# A nanobody interface on a YgjP-like metallopeptidase domain

The surface covered by this nanobody is a mostly helical patch of aromatic and aliphatic side chains, mixed with a few charged ones, on a YgjP-like metallopeptidase domain-containing protein from *Johnsonella ignava*. All structures and binding effects here are predictions, not experimental findings.

Target sequence: MSKYNETEFIKLDSFYTKDIIYGWIHGTGGVLFRQKLSRWANIMGVHFNRACVKDLSSRWGSCSSNKNLNFCCKIFLLPESLADYIMVHELAHLRYLNHSQKFWDMVSTYIPDYKQRRNELKKYI

Starting nanobody: QVQLVESGGGLVQAGDSLRLSCAASGRTDSINYLGWFRQAPGKERERVASILLSWSGTDYADSVKGRFTISRDNAKRTLYLQMNTLKPEDTAVYYCAAIDRSFNLYWGQGTQVTVSS

Predicted structure:
């Protein structure tokens, strides 16, 4: 029945939203996402082990010390410029795990207006 | 705060074409997703085709690829579904769906498409 483990979803009434997101993951959206993420990784001179899209409840993305990236499945419902910021943010963690000055210097190198994008992202629940 | 009204359904024969329309009104400036779903008798509502407005991408269910085309007229705030080479298994109520930036999901009332063999 389901393509994904339903224990990864928070509420039943979000089923169609999750179905929409999974349709993007397995179609055009997934291709665009992977292409964009890889392009940013190449530009930034970093590499990652895995990148997954998950139903994250409290954040837009994460990066583990093992270079595994996770992104909130709602990223496909954001303007592309905000998705770019989230990608660059998580890719920068491949080099700097903490939000140090070096981390933000790296982010600002590739997205100089990141503060504006971060503020705009607050409009999305 | 978003109203969606489907039209263009009807009774047709296998092999025919139909074009469905979905008129959006209300607070449409915050919509980031538009799509078509369908529900056949005794089945769950399923995704047919969609447009992700911010990324300018489209998505189709495998069962309709190559036969159906989703499109949008931004000026008229209208979503379309061109359905070619219709089959009896395409018989369903077709629903327009929208998601706004707060992730609220809106549905239209549906339009019946019946394809006879």
């Amino acid at each position: 029945m389901s393509k994904y483990n339903e224990t990864e979803f928070i509420k039943l009434d979000s089923f169609y939203t999750k179905d929409i997101i999974y349709g993007w993951i397995h179609g055009t959206g997934g291709v665009l996402f992977r292409q964009k993420l890889s392009r940013w990784a190449n530009i930034m001179g970093v590499h990652f082990n895995r990148a997954c899209v998950k139903d994250l409840s409290s954040r837009w993305g994460s990066c583990s010390s093992n270079k595994n990236l996770n992104f909130c499945c709602k990223i496909f419902l954001l303007p592309e410029s905000l998705a770019d910021y989230i990608m660059v943010h998580e890719l920068a963690h491949l080099r700097y795990l903490n939000h140090s000055q070096k981390f933000w210097d790296m982010v600002s190198t590739y997205i100089p207006d990141y503060k504006q994008r971060r503020n705009e992202l607050k409009k999305y629940i | 705060q978003v109203q969606l009204v489907e039209s263009g359904g009807g009774l047709v024969q296998a092999g025919d074409s139909l074009r469905l329309s979905c008129a959006a009104s209300g607070r449409t400036d915050s919509i980031n997703y538009l799509g078509w779903f369908r529900q056949a008798p005794g089945k769950e509502r399923e995704r047919v085709a969609s447009i992700l407005l911010s990324w300018s991408g489209t998505d189709y269910a495998d069962s309709v690829k190559g036969r159906f085309t989703i499109s949008r007229d931004n000026a008229k705030r209208t979503l379309y579904l061109q359905m070619n080479t219709l089959k009896p298994e395409d018989t369903a109520v077709y629903y327009c769906a929208a998601i706004d930036r707060s992730f609220n999901l809106y549905w239209g009332q549906g339009t019946q498409v019946t394809v006879s063999s």

Numbering is sequential along each chain and follows no antibody scheme. Mutations are always in the binder, and each candidate is built on and compared with the baseline, the best design so far.

## CDR1 and CDR2 around target Trp24 and Phe76

The first candidate, Trp55Leu with Arg101Pro, leaves predicted binding about the same. In CDR2, Trp55 touches target Leu32, Glu80 and Ala83 and hydrogen-bonds to the Leu78 backbone. Leucine loses that bond but settles against target Gly29, Leu32 and Phe76, which may compensate. In CDR3, proline keeps arginine's contact with target Tyr124. The baseline stays.

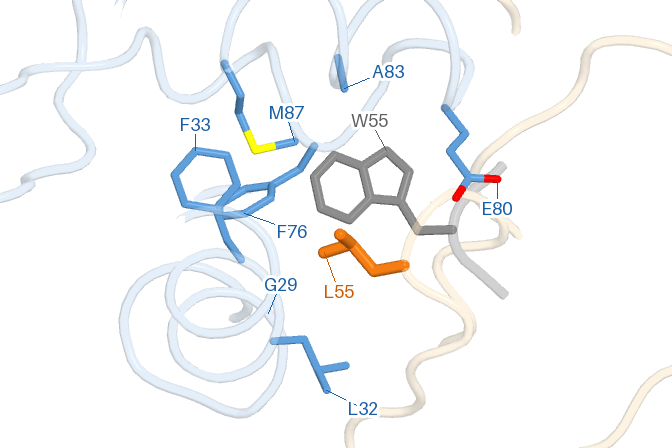
Trp55Leu, with the old side chain gray and the new one orange, among blue target residues including Gly29, Leu32 and Phe76. Throughout, dashed lines are the polar contacts of just the one model drawn; a bond that most other predictions lack is treated as absent in the text.

Trp55Ile with Gly57Asn is strongly disfavored by the calculation. No reliable pose emerges, so contacts cannot explain the loss. Gly57 only grazes target Trp24 and Leu32, but CDR2 may need its flexibility, or may accommodate a β-branched residue poorly at 55.

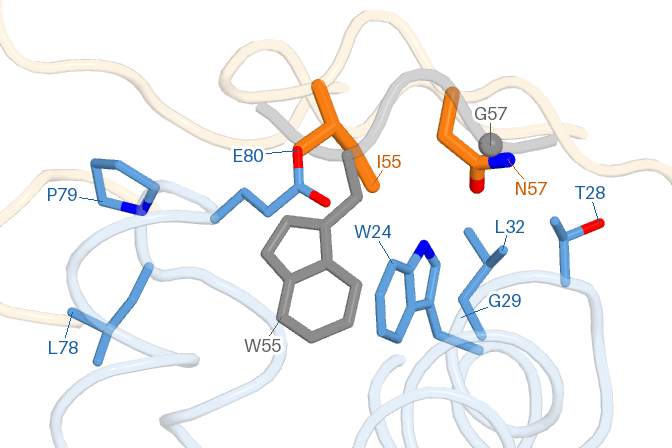
Trp55Ile and Gly57Asn near target Trp24, Leu32 and Leu78.

Tyr33Phe with Ser56Gly is computed to be neutral and is not kept. The CDR1 ring rests on target Ile20 with or without its hydroxyl, and neither residue at binder position 56 steadily touches the target.

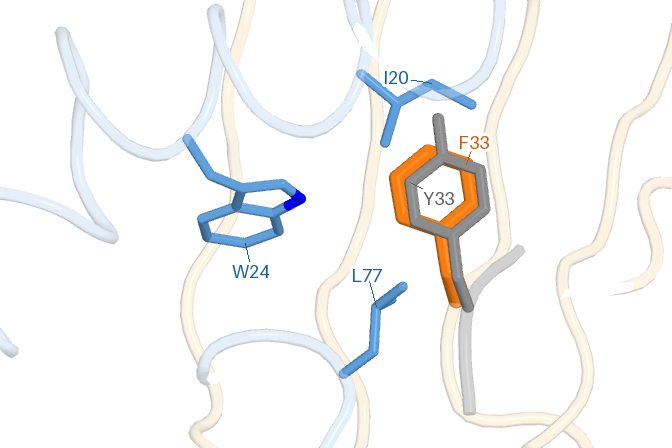
Tyr33Phe beside target Ile20, Trp24 and Leu77.

Pairing Tyr33Phe with Leu52Ser gives a predicted gain and a new baseline. Leu52 covers target Trp24 and Phe76, whereas serine touches only Trp24, and the binder's Phe33 now meets Trp24, Phe76 and Leu77. Since Tyr33Phe brings no gain alongside Ser56Gly, the smaller residue at 52 plausibly makes room for the ring in this hydrophobic cluster.

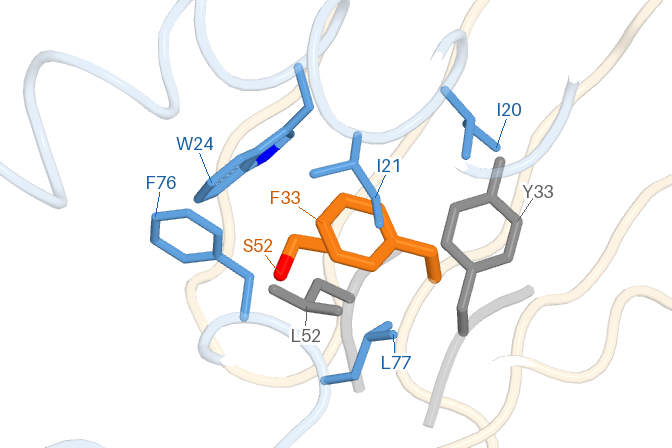
Tyr33Phe and Leu52Ser with target Trp24, Phe76 and Leu77.

With Ser50Glu and Ser54Thr, predicted binding is stronger, and both are carried forward. The two serines hardly reach the target. Glu50 lies against target Trp24, while Thr54, offering both a hydroxyl and a methyl, hydrogen-bonds to the target Phe76 backbone and touches Leu78. Either mutation could supply the gain.

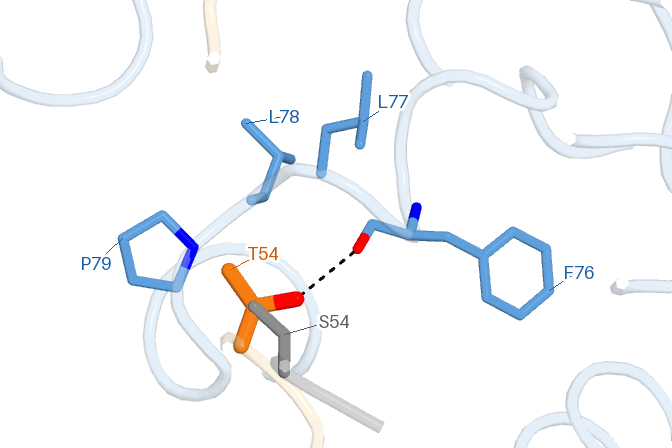
Ser54Thr beside target Phe76 through Pro79.

## CDR3 near target Lys74, and CDR2 near target Thr28

Ile99Val with Phe103Trp is computed to be unfavorable. Valine keeps target Thr17, Ile20 and Leu77 but loses Ile21. Tryptophan retains phenylalanine's contacts and adds others, including target Lys18, Ile21 and Cys73, so broader contact alone does not ensure a better design.

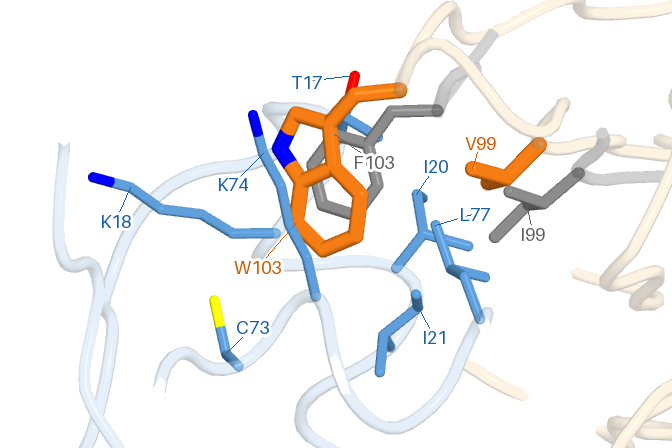
Ile99Val and Phe103Trp among target Thr17, Ile21, Lys74 and Leu77.

Ser56Gly with Thr58Tyr is favored by the calculation, and both join the baseline. Tyr58 keeps threonine's main-chain hydrogen bond to target Thr28, and Gly56 only brushes target Trp24 and Leu32. These nearly unchanged contacts leave the gain unexplained.

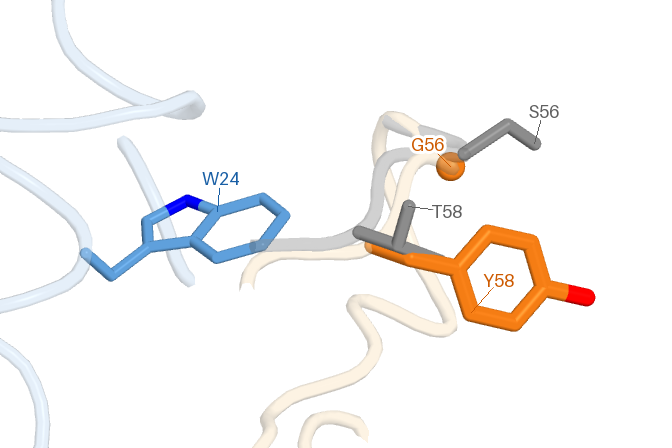
Ser56Gly and Thr58Tyr with target Trp24.

Asp59Leu with Phe103Leu brings a large predicted loss. Asp59 touches target Trp24 and Thr28 and hydrogen-bonds to the Thr28 backbone, while leucine reaches only Gly23. Leu103 keeps target Lys74 and Leu77 but exchanges Trp60 for Leu12 and loses a main-chain bond to Thr17. Both sites may contribute.

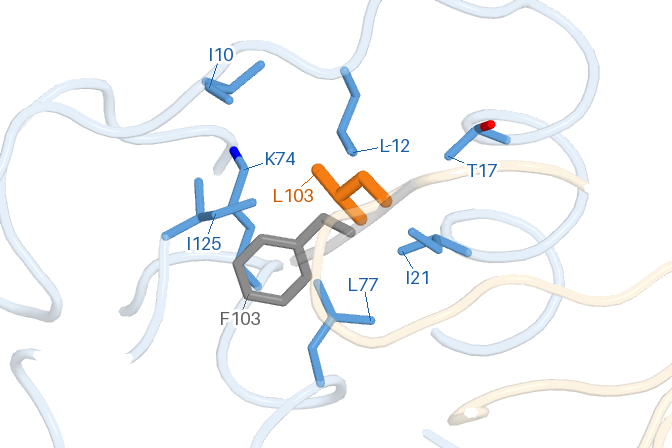
Phe103Leu near target Leu12, Thr17, Lys74 and Leu77.

After Phe33Leu and Arg101Tyr, predicted binding is weaker. Tyr101 extends beyond target Tyr124 to Trp60, Lys74 and Leu78 and bonds to the Tyr124 backbone. However, the binder's Leu33 trades target Leu77 for Ile21, and Phe103 loses its bond to target Thr17, possibly outweighing those additions.

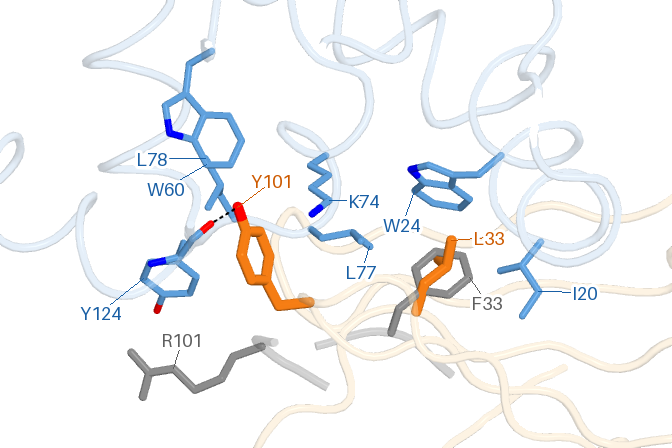
Phe33Leu and Arg101Tyr with target Trp24, Trp60, Leu77 and Tyr124.

## CDR2 and CDR3 along target Phe76 to Glu80

Ser52Pro with Thr54Val is computed to be strongly unfavorable. Proline still touches target Trp24, but valine lacks the hydroxyl for bonding to the Phe76 backbone. The binder shifts, and its Phe33 leaves target Ile20 and Trp24. The missing bond or proline's rigidity could be responsible.

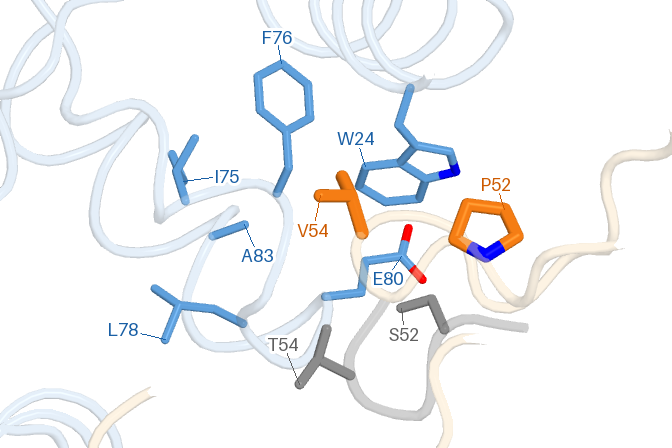
Ser52Pro and Thr54Val near target Trp24 and Phe76, with the old binder overlaid on the new pose.

Trp55Leu with Arg101Pro, repeated on the current baseline, produces a large predicted loss. Trp55 now sits among target Leu32, Phe33, Lys36, Ile75, Phe76, Glu80 and Ala83, of which leucine keeps only Leu32, Phe33 and Phe76. Pro101 retains target Tyr124, but the binder moves and Tyr58 loses its bond to target Thr28. A pair tolerated earlier may become costly once the tryptophan is more fully enclosed.

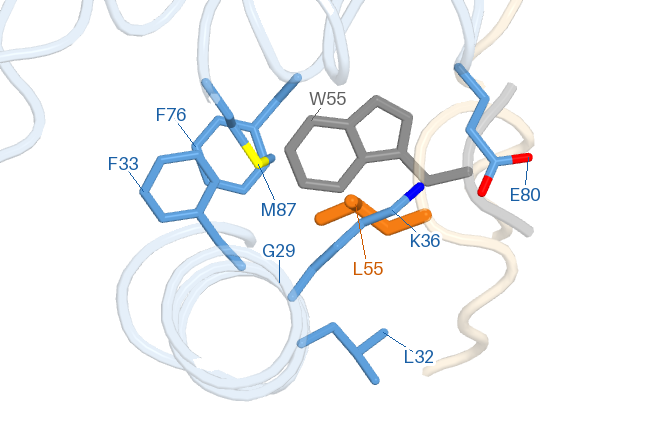
Trp55Leu among target Leu32, Phe33, Lys36 and Phe76.

Arg101Gln with Phe103Leu makes predicted binding much weaker. Glutamine preserves the contact with target Tyr124, while Leu103 again gives up target Trp60 and the Thr17 bond. The recurrence points toward Leu103, although no candidate isolates it.

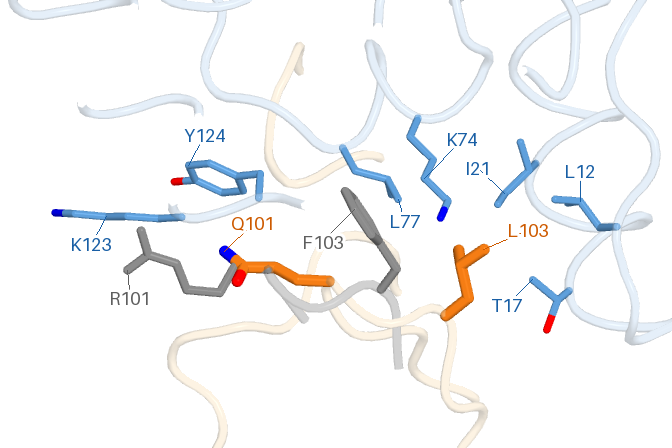
Arg101Gln and Phe103Leu with target Thr17, Lys74 and Tyr124.

Glu50Ser with Trp55Leu is heavily disfavored by the calculation. Serine forms hydrogen bonds to target Trp24 and Thr28, but leucine loses Glu80, Ala83 and the Leu78 backbone bond. The pose changes, drawing the binder's Phe33 off target Ile20, and the new bonds apparently cannot compensate.

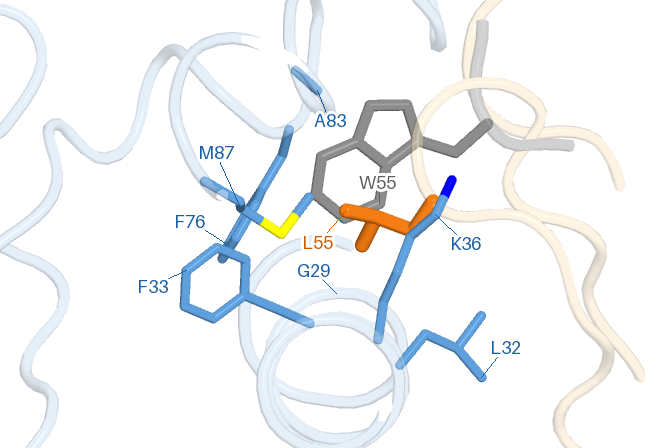
Trp55Leu near target Gly29, Phe33, Lys36 and Ala83.

Combining Ser52Leu with Trp55Leu also gives a large predicted loss. Leu52 still meets target Trp24, but Leu55 loses target Phe76 and the Leu78 bond, and the binder's Phe33 leaves target Ile20 and Trp24. Every Leu55 candidate on this baseline shifts the pose, suggesting that tryptophan anchors it.

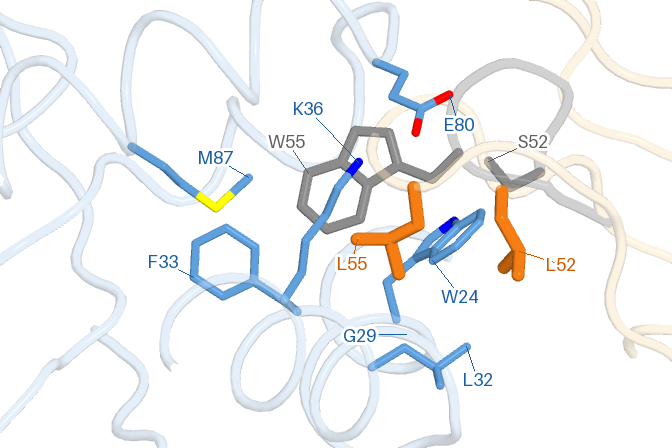
Ser52Leu and Trp55Leu with target Trp24, Leu32 and Lys36.

## The loops around target Ile20, Trp24 and Leu77

Asn32Ala with Asp59Ala is computed to be favorable and becomes the baseline. Ala32 replaces a hydrogen bond to the target Leu77 backbone with nonpolar contact, and Ala59 keeps target Trp24 while releasing Thr28. The binder's Phe33 gains target Ile21 and Phe76. Small side chains may allow closer seating without the cost of burying polar groups.

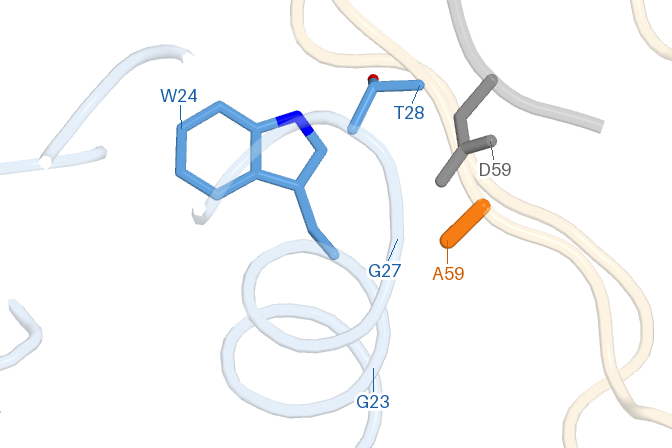
Asp59Ala beside target Trp24 and Thr28.

Gly57Ser with Ile99Phe leaves predicted binding far weaker. The baseline's Ile99 rests on target Thr17 and Ile20, while Gly57 makes only glancing contact. Crowding at either site is possible, but the candidate has no dependable pose to interpret.

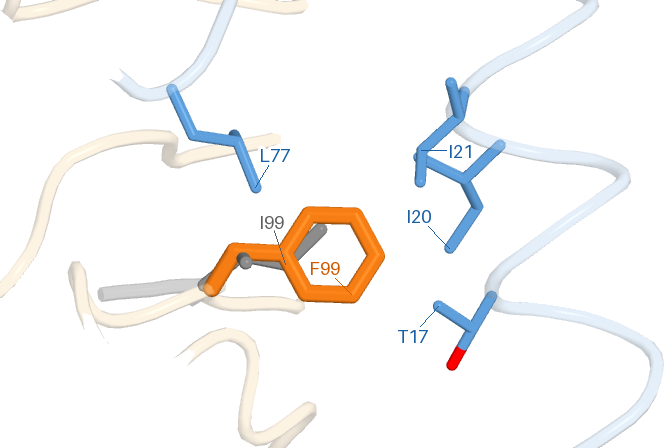
Ile99Phe near target Thr17, Ile20 and Ile21.

Ala32Met with Phe103Glu is disfavored by the calculation. Methionine keeps target Leu77. Glu103 forms a salt bridge with target Lys74 but abandons Thr17 and Lys18, and Thr54 loses its bond to target Phe76. The charge pair seems insufficient to offset these losses.

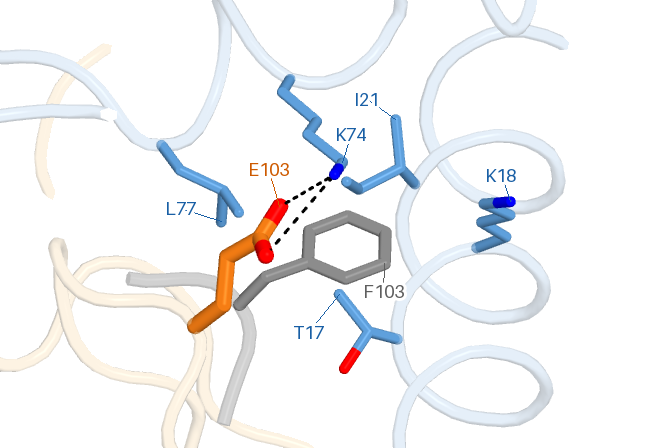
Phe103Glu with target Thr17, Lys18 and Lys74.

## The whole interface

The best design carries Asn32Ala, Tyr33Phe, Ser50Glu, Leu52Ser, Ser54Thr, Ser56Gly, Thr58Tyr and Asp59Ala. Its interface is confidently modelled, and its predicted binding is much stronger than that of the starting nanobody.

Final sequence: QVQLVESGGGLVQAGDSLRLSCAASGRTDSIAFLGWFRQAPGKERERVAEISLTWGGYAYADSVKGRFTISRDNAKRTLYLQMNTLKPEDTAVYYCAAIDRSFNLYWGQGTQVTVSS

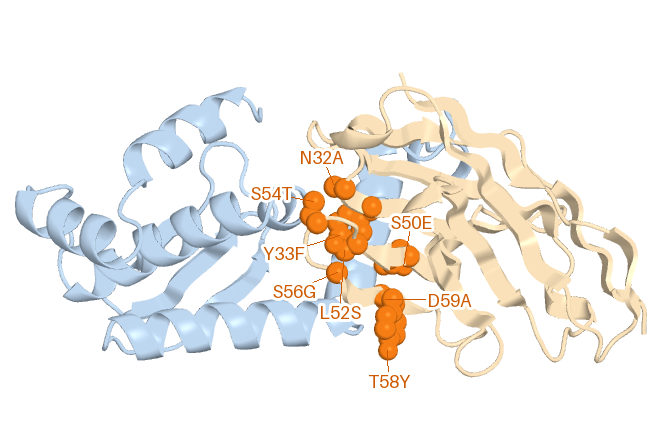
The final complex, with the target pale blue, the binder pale orange and mutated side chains as orange spheres.

The predictions favor three aromatic anchors on the binder: Phe33 against target Ile20, Trp24, Phe76 and Leu77; Trp55 reaching target Phe33, Ala83 and Met87; and Phe103 spanning target Thr17, Lys74 and Leu77. Around them, they favor small residues at 32, 52, 56 and 59, Glu50 against target Trp24, a hydroxyl at 54 for the target Phe76 backbone, Tyr58 at target Thr28, and Ile99 on target Thr17 and Ile20. The binder's framework residues Phe37, Arg45 and Trp107 cover target Tyr16 but are never varied.

The calculations disfavor candidates that replace Gly57, Ile99 or Phe103, shrink Trp55 once it is enclosed, or combine Pro52 with Val54. Because mutations come in pairs, these preferences for individual positions remain inferences. Overall, the predictions reward keeping the aromatic anchors seated over adding an isolated hydrogen bond or salt bridge.